User: The target is pyrimidine/purine nucleoside phosphorylase from Acidovorax ebreus.

Target sequence: MTTEKIDGVSVTTQANVYFDGKCVSHNLTYPDGTKKSVGVVLPATLTFGTGAPEIMECVGGSCEYQLDGTDAWVKVGAGEKFSVPGNSKFNIRVTEAFHYICHYG

Starting binder: LEEVLRLVDELERRAPPEYRADFERFRRRLRAAGRRGWRATVRPVPRERYLELEIFVYDPDGQPHQIAEIRISPSGEVTAKEVRQAQ

Predicted starting complex, target first:
Amino acid sequence: MTTEKIDGVSVTTQANVYFDGKCVSHNLTYPDGTKKSVGVVLPATLTFGTGAPEIMECVGGSCEYQLDGTDAWVKVGAGEKFSVPGNSKFNIRVTEAFHYICHYG
Amino acid sequence: LEEVLRLVDELERRAPPEYRADFERFRRRLRAAGRRGWRATVRPVPRERYLELEIFVYDPDGQPHQIAEIRISPSGEVTAKEVRQAQ
């Protein structure tokens, strides 16, 4: 089961464009001030850094991720989530478009 | 910031030419951070088979944003990749 819609949020209409378009996201702001983002990663291997801890939720496609300092790549499919520590980084590799919600904090 | 830009230039001279675009992006992001008054730092992190240099910029709230991961092998070979903090 994947989240198909998020209702009742403000969407920042200018997208975040990363890695020459391999990742594109839009910031969401909830009425209570909570921030998230929704986005897509196209086929690539990319490195993302974290400030606050993040939970990455797969809402379409799949990916593999590798936490900083580890050798393991872990598969993530639709409806699954993975956590990344704050003040860190992770590698993500994608062979088909990976659609996600990023939860901060 | 100028110290970090100088280091970036030195490391690029030791990297294969295929990393030129990455180094251009690092310089662009560092200069943009400098225009905003943000600080920049380099954090050396020993790894099992190489030295990793992690380049950060710090926003006005003091939050770190990593922009680059540069690796130096024992033989002195330099590789680089961009890091982005998704929002």

Expert: The structures and the effect of each substitution come from computational predictions, not from measurements.

User: What does p.Arg84Gln do? The binder's loop residue Arg84 lies against target Tyr18, Phe19 and Phe48, and pairs backbone to backbone with target Thr47 and Gly49.

Expert: This mutant is predicted to bind far better and becomes the best design so far. Gln84 gives up target Phe48, keeps the other contacts and adds a hydrogen bond to the backbone of target Phe19. Binder Gln85 and Ala86 gain hydrogen bonds to the target backbone at Thr50 and Gly49, respectively, so the shorter, neutral amide may help seat the whole loop.

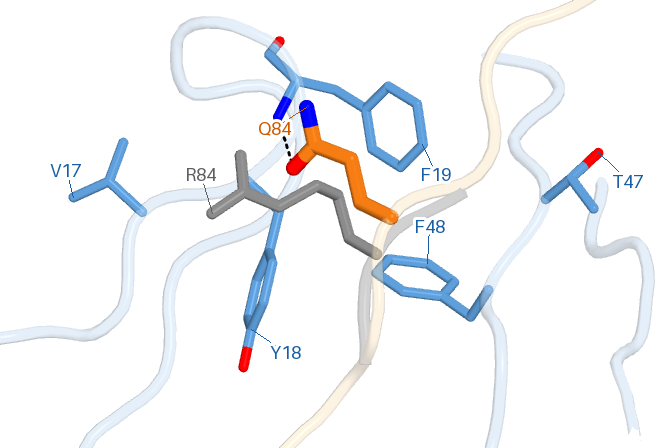
The p.Arg84Gln site, with the old side chain gray, the new one orange and target residues, including Tyr18 and Phe19, blue. Each close-up shows one of several predicted models, with close polar atoms joined by dashes; a bond that most other predictions lack is treated as absent in the text.

User: How about p.Val83Leu with p.Gln85Phe, in the same loop? Val83 rests on target Thr47 and Phe48, while Gln85 hydrogen-bonds to the target backbone at Gly49 and Thr50.

Expert: Predicted binding is far worse, and the pair is dropped. The binder cannot be placed reliably, so its new contacts are unknown. Extra bulk or the loss of glutamine's hydrogen bonds could be responsible.

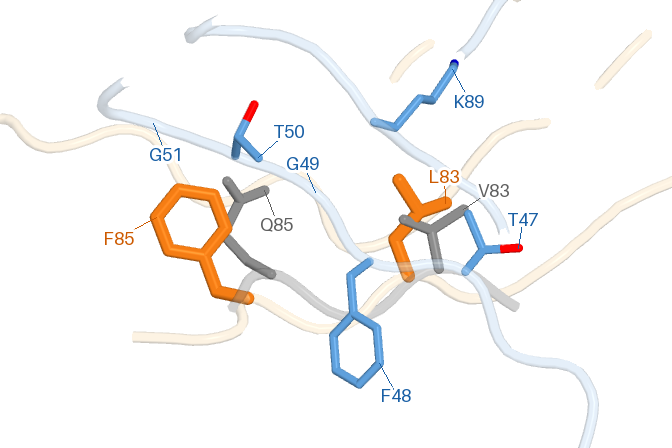
Substitutions p.Val83Leu and p.Gln85Phe beside target Thr47, Phe48, Gly49 and Thr50.

User: Glu82, in the binder's fourth strand, touches target Phe19. What happens with p.Glu82Asp?

Expert: The mutant is predicted to bind far worse, so Glu82 stays. No dependable bound arrangement emerges. Aspartate keeps the charge but is one carbon shorter, which suggests that reach matters here, or that aspartate suits the strand poorly.

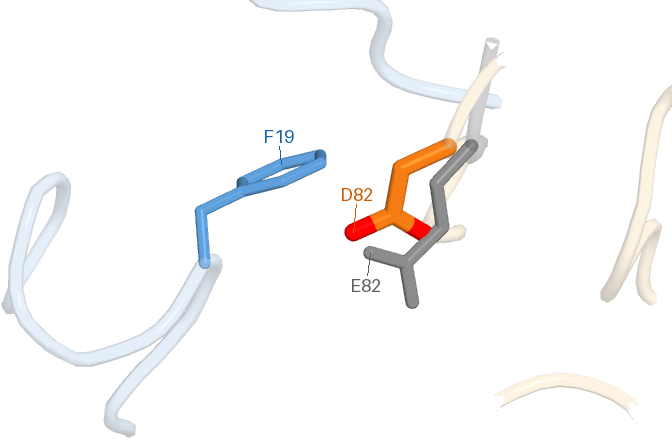
The p.Glu82Asp site with target Phe19.

User: And p.Leu51Ile with p.Gln66Leu? Leu51, in the binder's second strand, has no lasting target contact, and Gln66, in the third, only grazes target Lys89.

Expert: Together they are predicted to bind far worse, and neither is kept. Ile51 still makes no stable contact, while Leu66 settles against target Lys89. Binder Gln84 now touches target Phe48 but loses its hydrogen bond to Phe19, and binder Ala86 loses its backbone bond to target Gly49. Those losses may outweigh the new packing, though it is unclear which substitution causes them.

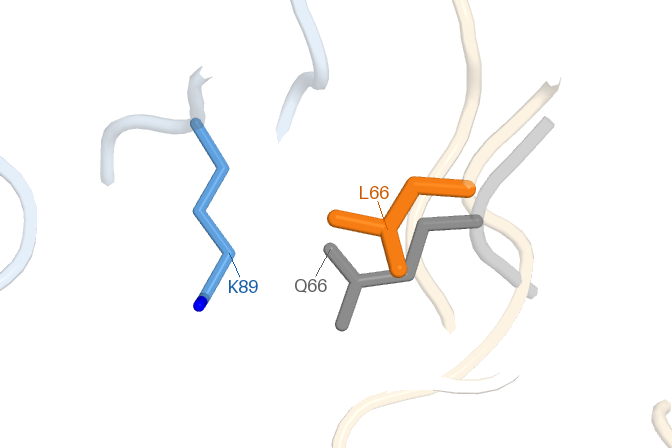
The p.Gln66Leu site with target Lys89.

User: What about p.Gln85Glu? The binder's glutamine lies against target Gly49 and bonds to the backbone there and at Thr50.

Expert: It is predicted to bind worse, so Gln85 remains. Glu85 still touches target Gly49, but its hydrogen bonds disappear, as do binder Ala86's bond to that glycine and binder Glu82's contact with target Phe19. A likely reason is that glutamate, unlike glutamine, cannot donate a side-chain hydrogen bond to a backbone carbonyl.

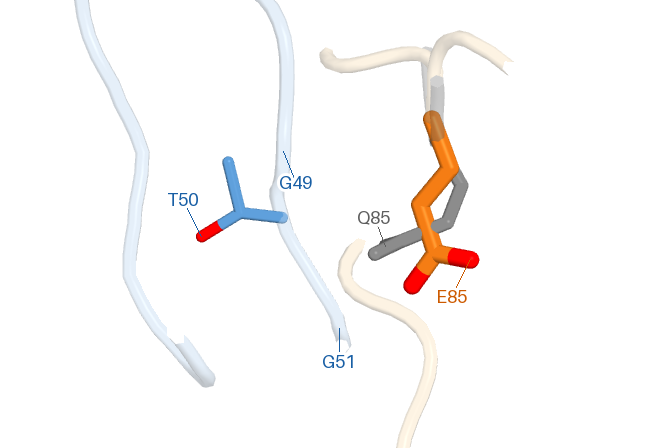
Substitution p.Gln85Glu near target Gly49, Thr50 and Gly51.

User: How does p.Val83Asn fare, replacing the valine that sits on target Thr47 and Phe48?

Expert: Binding is predicted to be far worse, and valine is retained. The mutant has no trustworthy placement on the target. Asparagine is similar in size but polar and unbranched at its beta carbon, so valine's greasy surface and shape probably both matter.

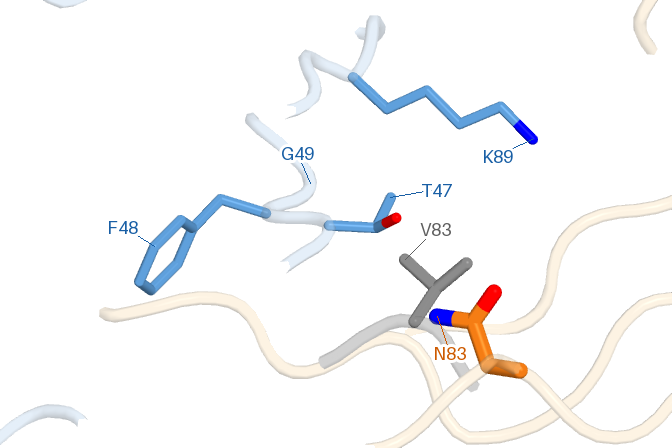
Substitution p.Val83Asn near target Thr47, Phe48 and Lys89.

User: What of p.Pro64Arg with p.Ala86Leu? Pro64, in the binder's third strand, has no consistent target contact, and loop residue Ala86 offers just its backbone bond to target Gly49.

Expert: This pair is predicted to bind better, and both join Gln84 in the best design so far. Arg64 hydrogen-bonds to the backbone of target Asn87. Leu86 keeps the backbone bond and nestles among target Tyr18, Phe48, Glu54, Met56 and Phe90, while binder Gln87's backbone gains a bond to target Ser37. Filling this largely hydrophobic pocket plausibly helps, but the two substitutions' contributions cannot be separated.

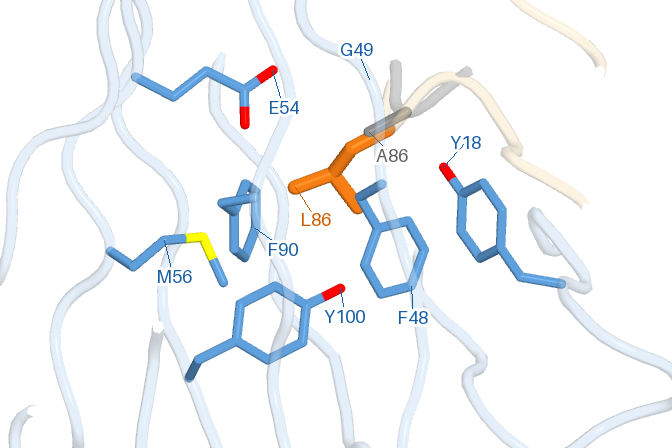
Substitution p.Ala86Leu among target Tyr18, Phe48, Glu54, Met56 and Phe90.

User: Suppose p.Gln84Glu comes with p.Leu86Ala. Binder Gln84 bonds to target Phe19's backbone, and Leu86 occupies that pocket.

Expert: The prediction is far worse binding, so both are set aside. Glu84 lies against target Tyr18, Phe19 and Phe48 without the hydrogen bond to Phe19, and Ala86 keeps only its backbone bond to target Gly49. Losing a donor and emptying the pocket could each be costly.

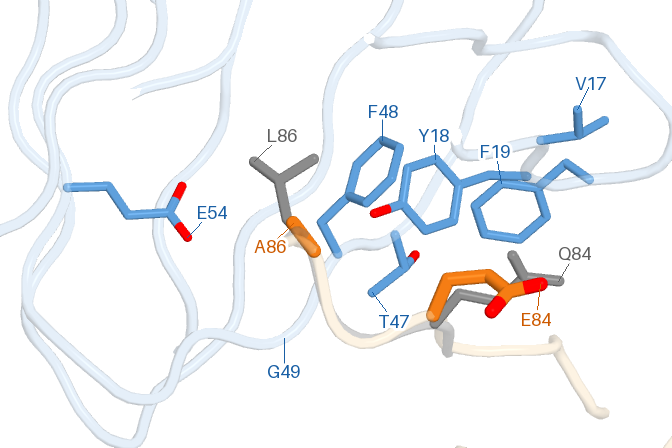
Substitutions p.Gln84Glu and p.Leu86Ala with target Tyr18, Phe19, Phe48 and Gly49.

User: And p.Gln84Ser alone? Besides that hydrogen bond, the glutamine has contacts with target Tyr18 and Phe19.

Expert: Serine is predicted to bind worse and is not adopted. It preserves the backbone pairing and touches target Phe19 and Phe48, but loses Tyr18 and the bond to Phe19. Its hydroxyl can donate a hydrogen bond, yet probably cannot reach far enough.

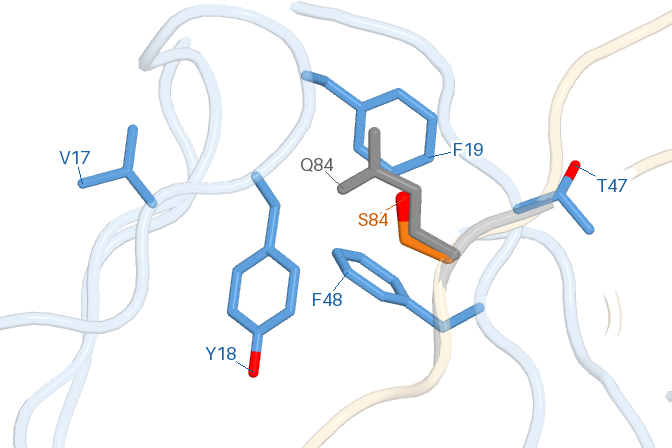
Substitution p.Gln84Ser beside target Tyr18, Phe19 and Phe48.

User: What does p.Gln84Val do at the same spot on target Tyr18 and Phe19?

Expert: It too is predicted to bind worse than the best design so far, which keeps Gln84. Val84 touches both aromatic residues and holds the backbone pairing, but its side chain cannot hydrogen-bond, and binder Gln85 stops resting on target Gly49. Packing alone seems insufficient here.

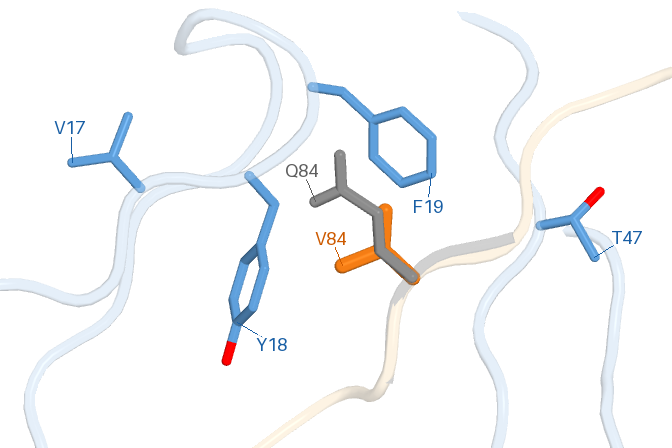
Substitution p.Gln84Val beside target Tyr18, Phe19 and Thr47.

User: What if p.Val83Ala accompanies p.Gln84Val? Binder Val83 contacts target Thr47 and Phe48, and Gln84 contacts target Tyr18 and Phe19.

Expert: That mutant is predicted to bind far worse and is discarded. Its position on the target is uncertain. Since p.Gln84Val alone costs less, trimming residue 83 appears to add harm, perhaps by removing hydrophobic contact.

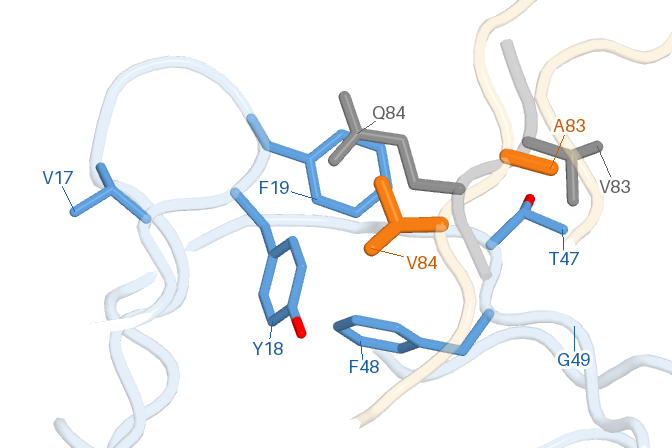
Substitutions p.Val83Ala and p.Gln84Val with target Tyr18, Phe19, Thr47 and Phe48.

User: Lys81, in the binder's fourth strand, hydrogen-bonds to target Thr47 and Asn91, near where Val83 meets target Thr47 and Phe48. How do p.Lys81Leu and p.Val83Phe fare?

Expert: Far worse binding is predicted, and neither carries forward. There is no reliable complex to inspect. Leucine cannot make lysine's hydrogen bonds and phenylalanine may be too bulky, so either could contribute.

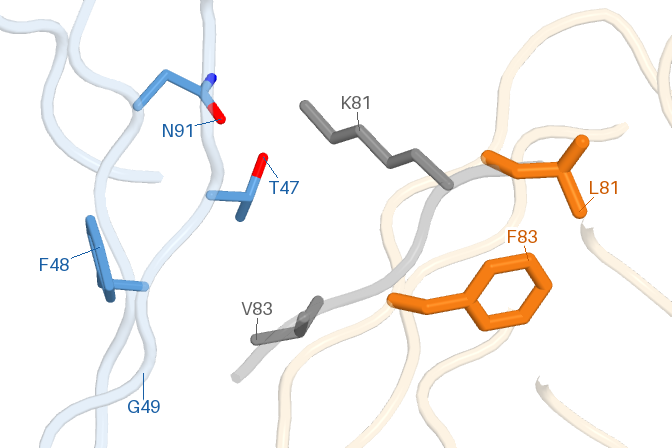
Substitutions p.Lys81Leu and p.Val83Phe laid onto the earlier design's pose, with target Thr47, Phe48 and Asn91.

User: What about p.Glu54Asp with p.Leu86His? The binder's Glu54, in its second strand, forms a salt bridge with target Lys89 but sits near the like-charged target Asp68. Binder Leu86 fills the pocket by target Tyr18, Phe48 and Met56.

Expert: The mutant is predicted to bind better and becomes the best design so far. Asp54 keeps the salt bridge without the close approach to target Asp68. His86 stays in the pocket, trades target Phe90 for Tyr100 and Cys102, and hydrogen-bonds to Tyr100 and the target's own Glu54, though binder Gln87 loses its bond to target Ser37. Reduced repulsion, a better match to the pocket's polar groups, or both may explain the gain.

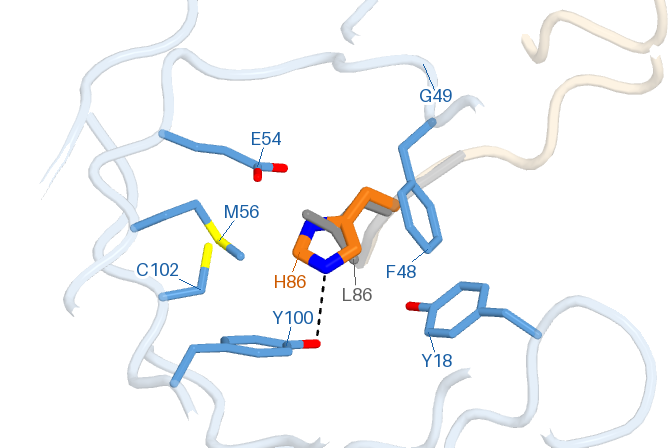
Substitution p.Leu86His among target Tyr18, Phe48, Glu54, Met56, Tyr100 and Cys102.

User: And p.Val83Lys with p.Gln84Val? Binder Val83 still lies on target Thr47 and Phe48, and Gln84 still bonds to target Phe19.

Expert: This combination is predicted to bind far worse, leaving the best design so far unchanged. No convincing placement is found. Valine at 84 is already unfavorable in an earlier mutant, and a long, charged lysine probably makes a poor stand-in for compact Val83.

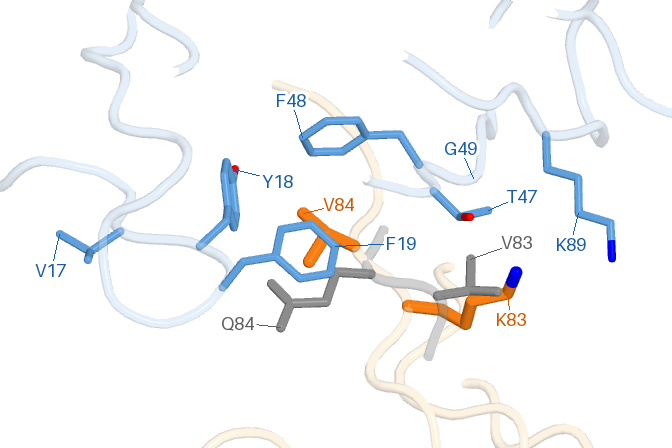
Substitutions p.Val83Lys and p.Gln84Val near target Phe19, Thr47, Phe48 and Lys89.

User: How about p.Val83His with p.His86Phe? The valine touches target Thr47 and Phe48, and the histidine bonds to target Glu54 and Tyr100.

Expert: Predicted binding falls far below that of the best design so far, so neither is kept. His83 touches target Thr47 and Lys89 but leaves Phe48. Phe86 has the same pocket neighbors as histidine without its side-chain hydrogen bonds, and binder Arg64 loses its bond to target Asn87. Both substitutions remove contacts, so both may share the cost.

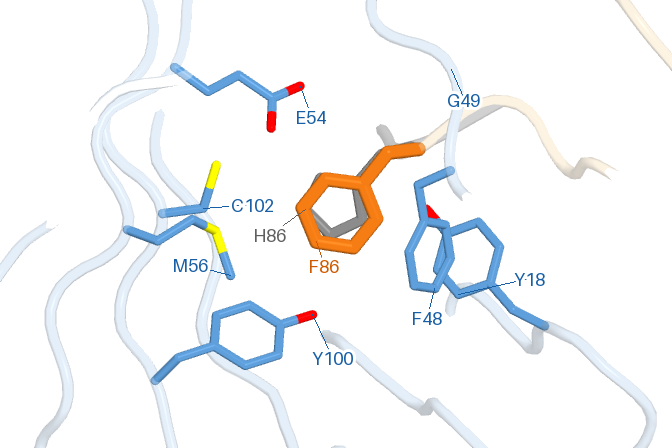
Substitution p.His86Phe among target Tyr18, Phe48, Glu54 and Tyr100.

User: Arg47, in the binder's first strand, forms a salt bridge with target Asp68 and lies near target Lys89. Binder Lys81 bonds to target Thr47 and Asn91. What do p.Arg47Leu and p.Lys81Glu do?

Expert: The pair is predicted to bind far worse and is dropped. Leu47 has no persistent target contact, and Glu81 holds target Thr47 but loses Asn91. Binder Gln85 also loses its bond to target Thr50, and binder Gln87 its packing against target Tyr18. Removing two positive charges and adding a negative one may unbalance an already acidic binder face.

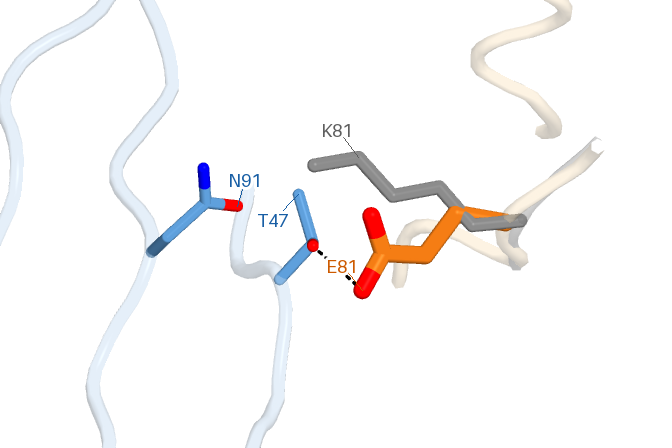
The p.Lys81Glu site with target Thr47 and Asn91.

User: Which design is best overall?

Expert: The one carrying p.Glu54Asp, p.Pro64Arg, p.Arg84Gln and p.Ala86His relative to the start. It is predicted to bind far better than the starting binder, with a confidently modelled interface.

Its sequence: LEEVLRLVDELERRAPPEYRADFERFRRRLRAAGRRGWRATVRPVPRERYLELDIFVYDPDGQRHQIAEIRISPSGEVTAKEVQQHQ

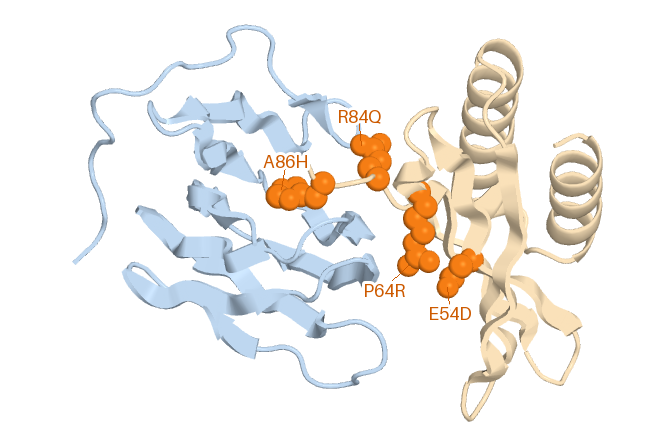
The whole final complex, with the target pale blue, the binder pale orange and side chains that differ from the start as orange spheres.

User: What does this target want from a binder?

Expert: The predictions favor a binder whose C-terminal loop pairs its backbone with target Thr47 and Gly49. Along that loop, they favor compact, hydrophobic valine at 83 and glutamines at 84 and 85, whose amides reach the target backbone. At 86 they favor a pocket-filling side chain, with histidine also bonding to target Glu54 and Tyr100, although this position only ever changes alongside another.

On the binder's strands, the favored design keeps Glu82 against target Phe19 and Lys81 bonded to target Thr47 and Asn91. Binder Arg47 pairs with target Asp68, binder Arg64 reaches target Asn87, and acidic binder residues 52, 54 and 69 surround target Lys89.

The predictions argue against replacing binder Val83, shortening Glu82 or giving up the amides at 84 and 85. Less directly, from paired substitutions, they also argue against emptying the pocket or removing the positive charges at binder positions 47 and 81.